Client: The target is a NifB/NifX family molybdenum-iron cluster-binding protein from Methanogenium: MKVCITSKGDSPESAAENRFGRTPYFVVYNDETGEVIETINNASANDASGVGPKVVQMLVSKGVNVVVTGQVGGNANKGLEVAGIPTYAFGEAKTVADAYTAYKAGTLKRIV

The starting nanobody is: EVQLVESGGGLVQAGGSLRLSCVASGITISNGLTAWYRQPPGNERDWVATIAGERTRYADSVKGRFTVSRDNAKNTLYLQMNSLEPEDTATYYCWDFEHEIWGQGTLVTVSS

Folding the sequences together gives this model.
Amino acid sequence: MKVCITSKGDSPESAAENRFGRTPYFVVYNDETGEVIETINNASANDASGVGPKVVQMLVSKGVNVVVTGQVGGNANKGLEVAGIPTYAFGEAKTVADAYTAYKAGTLKRIV
Amino acid sequence: EVQLVESGGGLVQAGGSLRLSCVASGITISNGLTAWYRQPPGNERDWVATIAGERTRYADSVKGRFTVSRDNAKNTLYLQMNSLEPEDTATYYCWDFEHEIWGQGTLVTVSS
């Protein structure tokens, strides 16, 4: 299973990013091993419009199973719901690694 | 022009099978988020099945009877419908998330 976390930088020590569609990076964990398997620079982050749908489409094509982020806009919410990608808010977590640990502990609020 | 065109509907007796097709033109639906919906006579449009990348999801009412699939080379989405019941009578639509477009629909009538 692949768990995707929105991030301000390209490592687990980076600050978690509140925005879904305009996050600079995605950090992807293998949920079976707990290891990062991919870091994605968000090519769509600065597009004028359509950012949420483009991100959902890319995550679907990459086989992402779970999203951890700060919040999700209405059009991205619809896409994640229809795709069956559970999405969690990272709450008080400061870094990507902290958000992943909280996700594994089952303490995060489900928002999609 | 961008469009989705459904076909394969018709009249079938209860217990029968049909396979619906949805051909995409002007866009690529491979590896993306696409879905089947249906609208029974006099009712709202209901979600039936989703294909997202390689993952599939089904409404409870069709699980075990319907199978969604995609032929990426033909840019075509399919819905195999088995063990049809009169309650499956509806106009069936395909929908693409990224482009927010619907097909025109294909009518399925299941007689008792």
């Amino acid at each position: 299973m692949k768990v995707c976390i929105t991030s301000k930088g390209d490592s687990p020590e980076s600050a978690a990013e509140n925005r879904f569609g305009r996050t600079p990076y995605f950090v992807v964990y293998n949920d079976e091993t707990g290891e990062v398997i991919e870091t994605i620079n968000n090519a769509s982050a600065n597009d004028a419009s359509g950012v949420g749908p483009k991100v959902v489409q890319m995550l679907v094509s990459k086989g992402v199973n779970v999203v951890v982020t700060g919040q999700v806009g209405g059009n991205a919410n619809k896409g994640l719901e229809v795709a069956g990608i559970p999405t969690y808010a990272f709450g008080e977590a400061k870094t990507v690694a902290d958000a992943y640990t909280a996700y594994k502990a089952g303490t995060l609020k489900r928002i999609v | 022009e961008v469009q989705l065109v459904e076909s394969g509907g018709g009249l079938v007796q209860a217990g029968g099978s049909l396979r619906l097709s949805c051909v995409a033109s002007g866009i690529t639906i491979s590896n993306g988020l696409t879905a089947w919906y249906r609208q029974p006579p006099g009712n709202e449009r209901d979600w039936v099945a989703t294909i997202a990348g390689e993952r599939t999801r089904y409404a409870d009412s069709v699980k075990g009877r319907f199978t969604v699939s995609r032929d990426n080379a033909k840019n075509t989405l399919y819905l195999q419908m088995n063990s049809l019941e009169p309650e499956d009578t509806a106009t069936y639509y395909c929908w693409d998330f990224e482009h927010e477009i619907w097909g025109q629909g294909t009518l399925v009538t299941v007689s008792s």

Where does it sit?

Consultant: On a largely helical face, where the target offers nonpolar P53, V56, V60, G79, V82 and A83 beside polar Q57 and N75. All three binder CDRs take part. Numbering is sequential along each chain, without an antibody scheme. Nothing here is measured in a lab: the structures and the effect of every edit are computed.

Client: What does R57T, in the binder's CDR2, do?

Consultant: It is predicted to weaken binding, so the start remains the current lead. Threonine keeps arginine's hydrogen bond to the target's V82 backbone but loses the packing on G84, probably because it is too short.

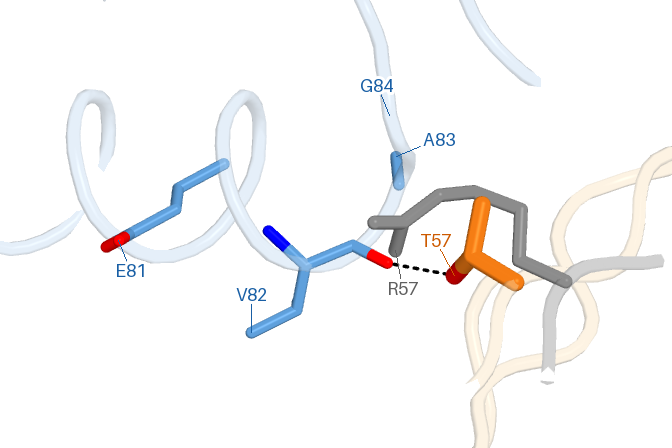
R57T near target E81 to G84, with the old side chain gray, the new one orange and the target blue. Here and below, any dashes link polar atoms that lie close in one sampled model; the text follows the consensus of the predictions, so the two can differ.

Client: And R55K with R57W?

Consultant: Predicted binding weakens sharply. The two arginines hydrogen-bond to the target's backbone at A83 and V82, whereas the variant has no reliable placement. Arginine suits exposed backbone carbonyls, but either edit could be responsible.

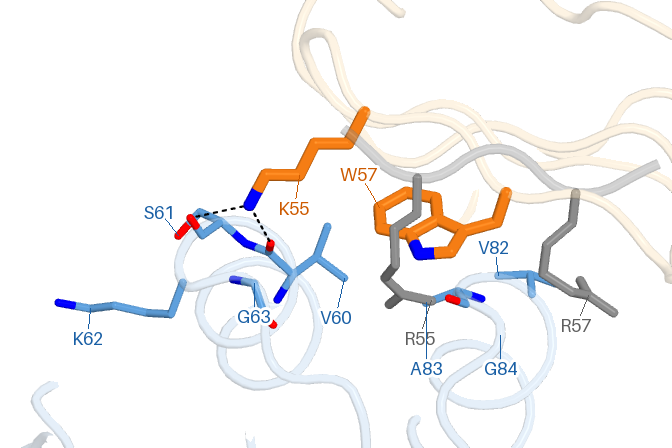
R55K and R57W near target V60 to G63 and V82 to G84.

Client: What about L33R, in CDR1?

Consultant: This is predicted to weaken binding greatly, leaving no credible pose. Leucine lies against the target's G79, V82 and A83, and its backbone hydrogen-bonds to Q57. A long, charged side chain probably fits that nonpolar patch poorly.

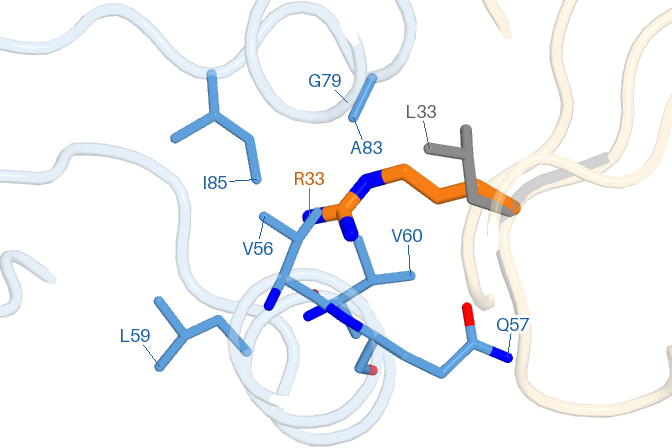
L33R, laid onto the earlier pose, near target V56, Q57, V60, G79 and A83.

Client: A52S together with E98D?

Consultant: The pair is predicted to weaken binding severely, and the pose becomes uncertain. Binder A52 rests on target V60 and A83, while E98 hydrogen-bonds to and packs against Q57. Added polarity at one or shorter reach at the other might be the cause.

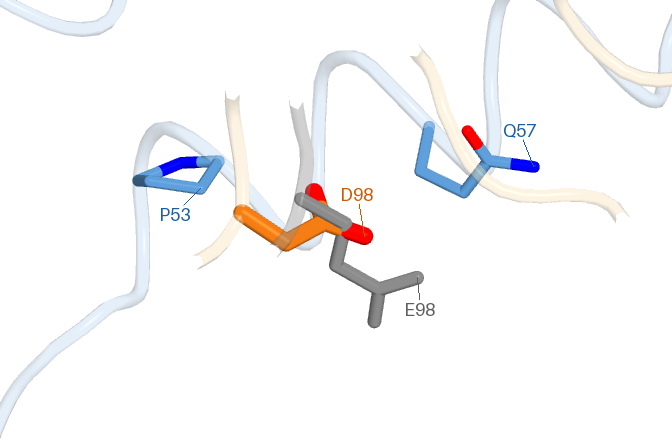
E98D beside target P53 and Q57.

Client: How does G32K fare in CDR1?

Consultant: It is predicted to strengthen binding and becomes the current lead. Glycine only grazes the target's Q57 and V60; lysine packs on Q57, plausibly through its long hydrocarbon stem. Binder N31 also gains a backbone hydrogen bond to Q57, and binder R57 gains one to the target's E81 backbone.

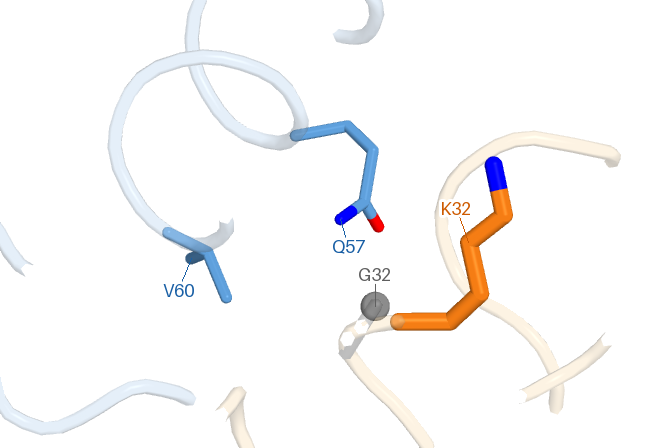
G32K beside target Q57 and V60.

Client: What happens with F97Y, in CDR3?

Consultant: Predicted binding is essentially unchanged, so the edit is set aside. Both rings cover target P53, V56 and G79. Tyrosine trades packing on N75 for a hydrogen bond to its backbone, apparently an even exchange.

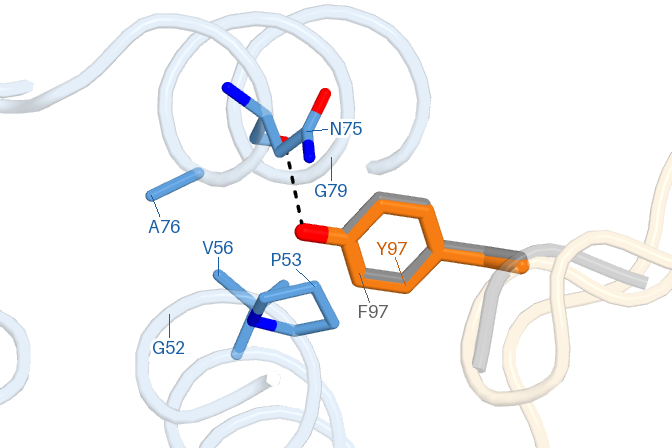
F97Y among target P53, V56, N75 and G79.

Client: And T50M, in CDR2?

Consultant: It is predicted to leave binding about the same and is not kept. Methionine gives up threonine's hydrogen bond to the target's V82 backbone but packs on A83 as well as V82. Binder N31 and E98 lose contacts with Q57, so gains and losses may cancel.

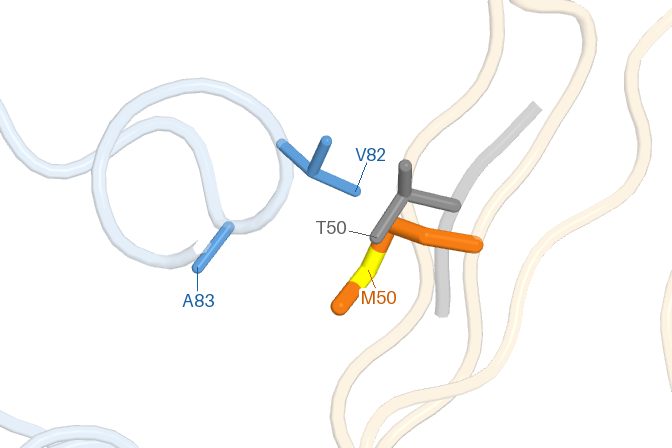
T50M beside target V82 and A83.

Client: L33Q with E98I?

Consultant: Together they are predicted to weaken binding drastically, with no dependable pose. Glutamine brings polarity to leucine's nonpolar patch, and isoleucine replaces a glutamate lying against target Q57. L33R makes the first a suspect, but this round cannot separate them.

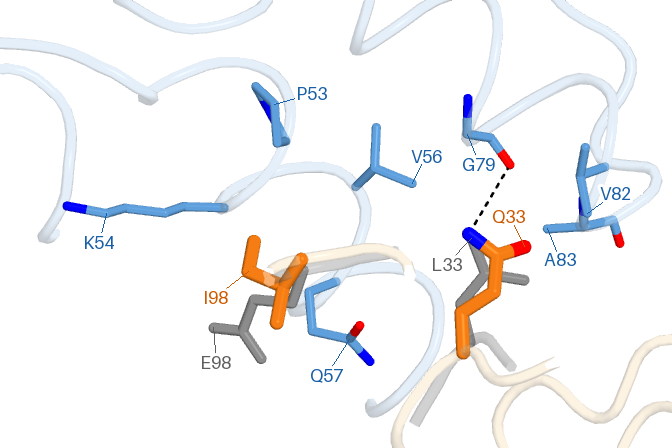
L33Q and E98I near target P53, Q57, G79, V82 and A83.

Client: What if F97Y comes with E100D, also in CDR3?

Consultant: That combination is predicted to strengthen binding, and both edits enter the current lead. Tyrosine makes the same contacts as before, while aspartate drops glutamate's hydrogen bond to target N75 and has no lasting target contact. Since F97Y alone is neutral, the gain points to E100D, at least alongside tyrosine. The lost contact does not explain it.

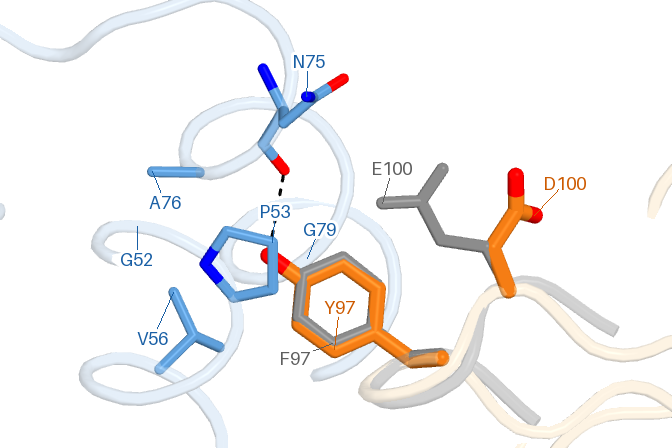
F97Y and E100D near target P53, V56, N75 and G79.

Client: What does K32N do?

Consultant: The prediction is weaker binding, so lysine stays. Asparagine only brushes target Q57, where lysine packs. As with glycine, the likely shortcoming is reach.

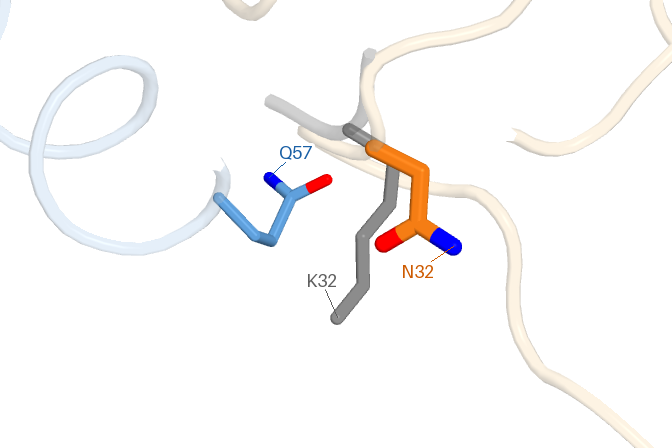
K32N beside target Q57.

Client: And Y97P?

Consultant: It is predicted to weaken binding greatly. Proline hardly reaches target P53 and abandons tyrosine's contacts with V56, G79 and N75; it may also distort the loop. Binder Y37 and W47 pick up packing on V82, evidently too little to compensate.

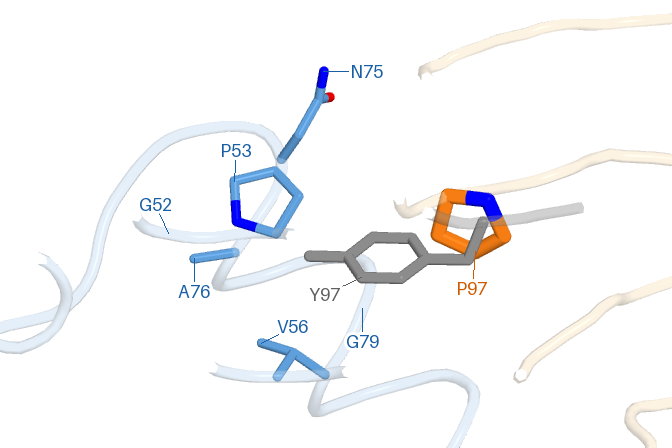
Y97P among target P53, V56, N75 and G79.

Client: How about A35K, in CDR1?

Consultant: Much weaker binding is predicted, with no trustworthy pose. Alanine makes only glancing contact with target V82, but that need not mean spare room. Lysine probably crowds the interface or buries its charge.

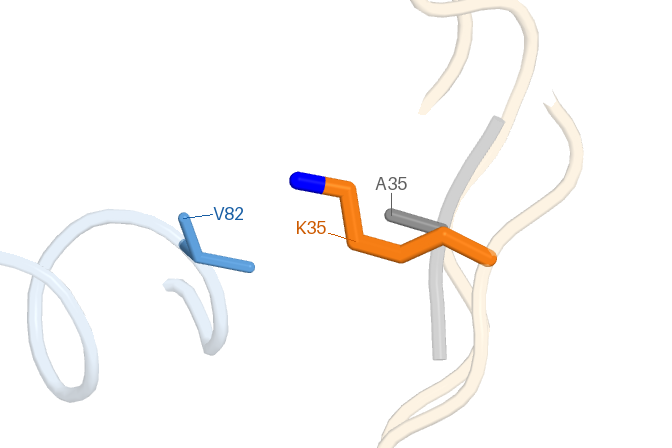
A35K beside target V82.

Client: I29V, in the same loop?

Consultant: This edit is predicted to strengthen binding and joins the current lead. Neither residue steadily touches the target, yet binder N31 now packs on target S61, and L33 on V60. The smaller side chain may let CDR1 settle closer.

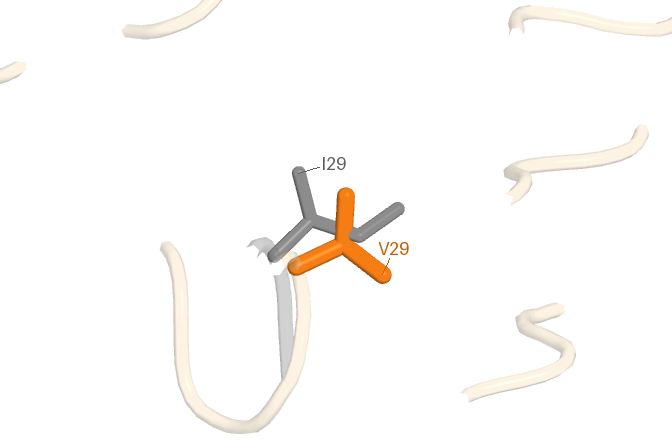
I29V, with no target residue close enough to be drawn.

Client: What does Y97L give?

Consultant: It is predicted to weaken binding. Leucine packs on target P53, V56, N75 and G79 but lacks the hydrogen bond to N75, and binder N31 loses its contacts with Q57 and S61. Phenylalanine manages without that bond, so the missing ring is the likelier cause.

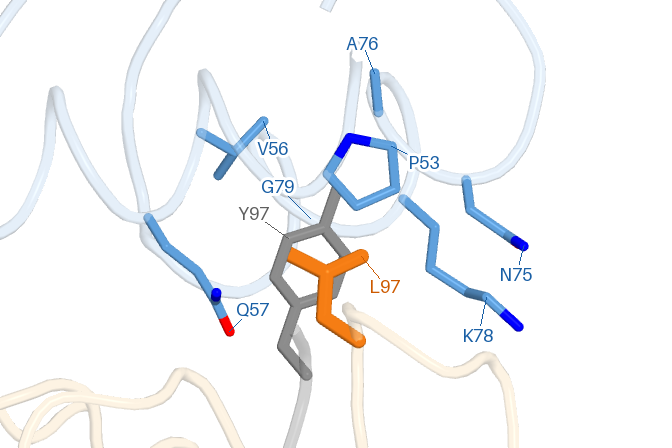
Y97L among target P53, V56, N75 and G79.

Client: R55Y with R57L?

Consultant: Predicted binding weakens steeply. Binder position 55 only skims the target with either residue. Leucine at 57 packs on target A83 but loses arginine's hydrogen bonds to the E81 and V82 backbone and its packing on G84. That looks the greater loss, though neither edit is isolated.

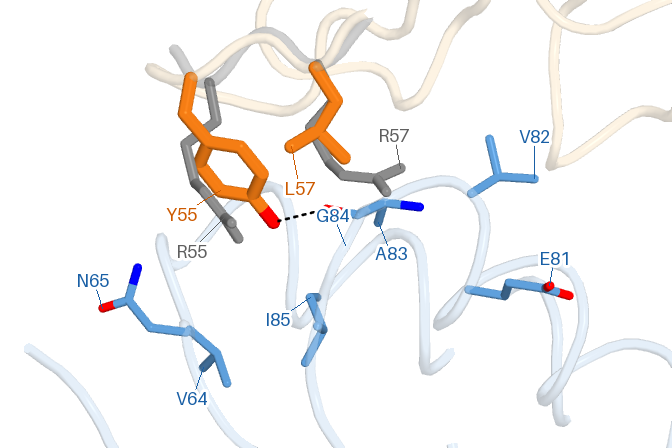
R55Y and R57L near target V64, N65 and E81 to I85.

Client: And the charge reversal E98R?

Consultant: Little change in binding is predicted, so glutamate stays. Arginine still packs on target Q57 and adds packing on K54, but brings two positive charges together. Repulsion may offset that contact and the new hydrogen bonds from binder N31 and R55.

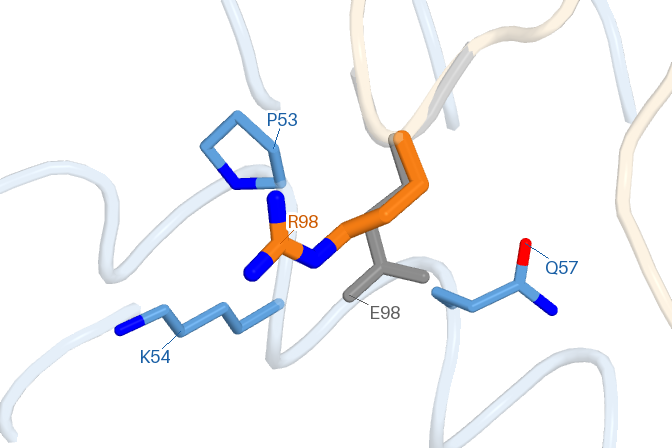
E98R beside target P53, K54 and Q57.

Client: What about G53Q, in CDR2, with Y97G?

Consultant: They are predicted to weaken binding heavily. Glutamine packs on and hydrogen-bonds to target S61, where glycine merely grazes V60, and binder D100 gains a salt bridge to K78. But G97 retains almost none of tyrosine's contacts, and binder N31 leaves S61. Losing the ring is the probable cause, though G53Q has no round of its own.

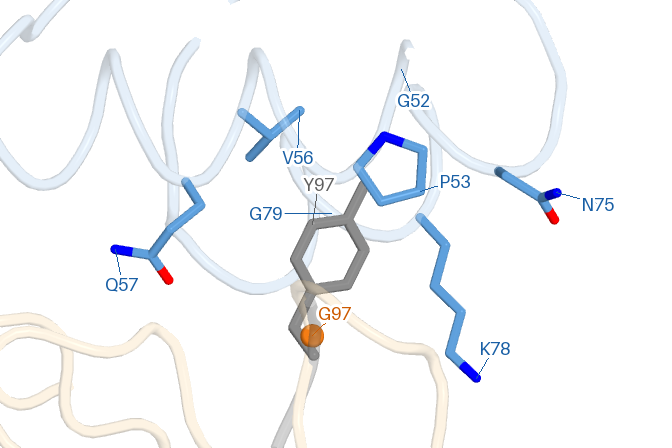
Y97G among target P53, V56, N75 and G79.

Client: And Y97I?

Consultant: Isoleucine is predicted to weaken binding greatly. It still packs on target P53, V56 and G79, but its position's hydrogen bond to N75 disappears, as does binder W95's packing on V82. A branched side chain seems a poor substitute for a flat ring here.

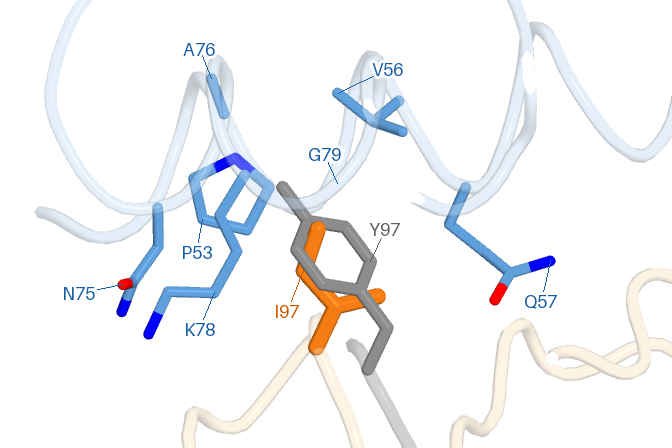
Y97I among target P53, V56, N75 and G79.

Client: Which design comes out best overall?

Consultant: The one carrying I29V, G32K, F97Y and E100D. It is predicted to bind far more strongly than the start, with a confidently modelled interface. Its sequence is: EVQLVESGGGLVQAGGSLRLSCVASGITVSNKLTAWYRQPPGNERDWVATIAGERTRYADSVKGRFTVSRDNAKNTLYLQMNSLEPEDTATYYCWDYEHDIWGQGTLVTVSS

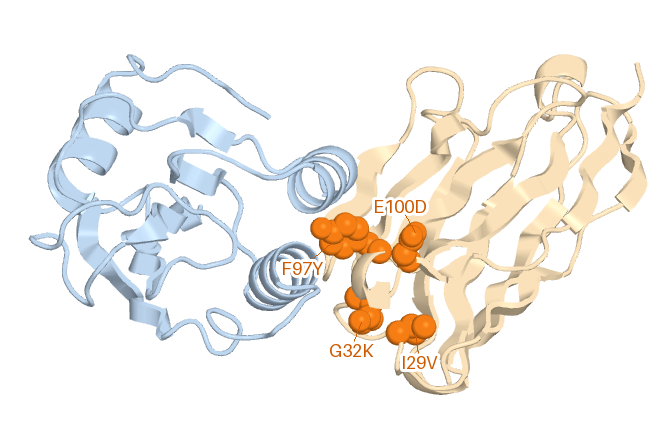
The final complex, target pale blue and binder pale orange, with side chains that differ from the start as orange spheres.

Client: So what does this target want from a binder?

Consultant: The predictions favor nonpolar cover for its helical face: an aromatic ring at binder 97 over target P53, V56 and G79, and leucine at 33 against V60, G79 and A83. Binder A52 and W95 extend that cover, though neither is edited alone.

Around it, they favor a long lysine at binder 32 against target Q57, and arginine at binder 57 reaching the target's E81 and V82 backbone. The shorter V29 and D100 appear to help indirectly, while position 50 tolerates methionine and 98 arginine. They disfavor arginine at binder 33, lysine at 35, short side chains at 32 or 57, and losing the ring at 97.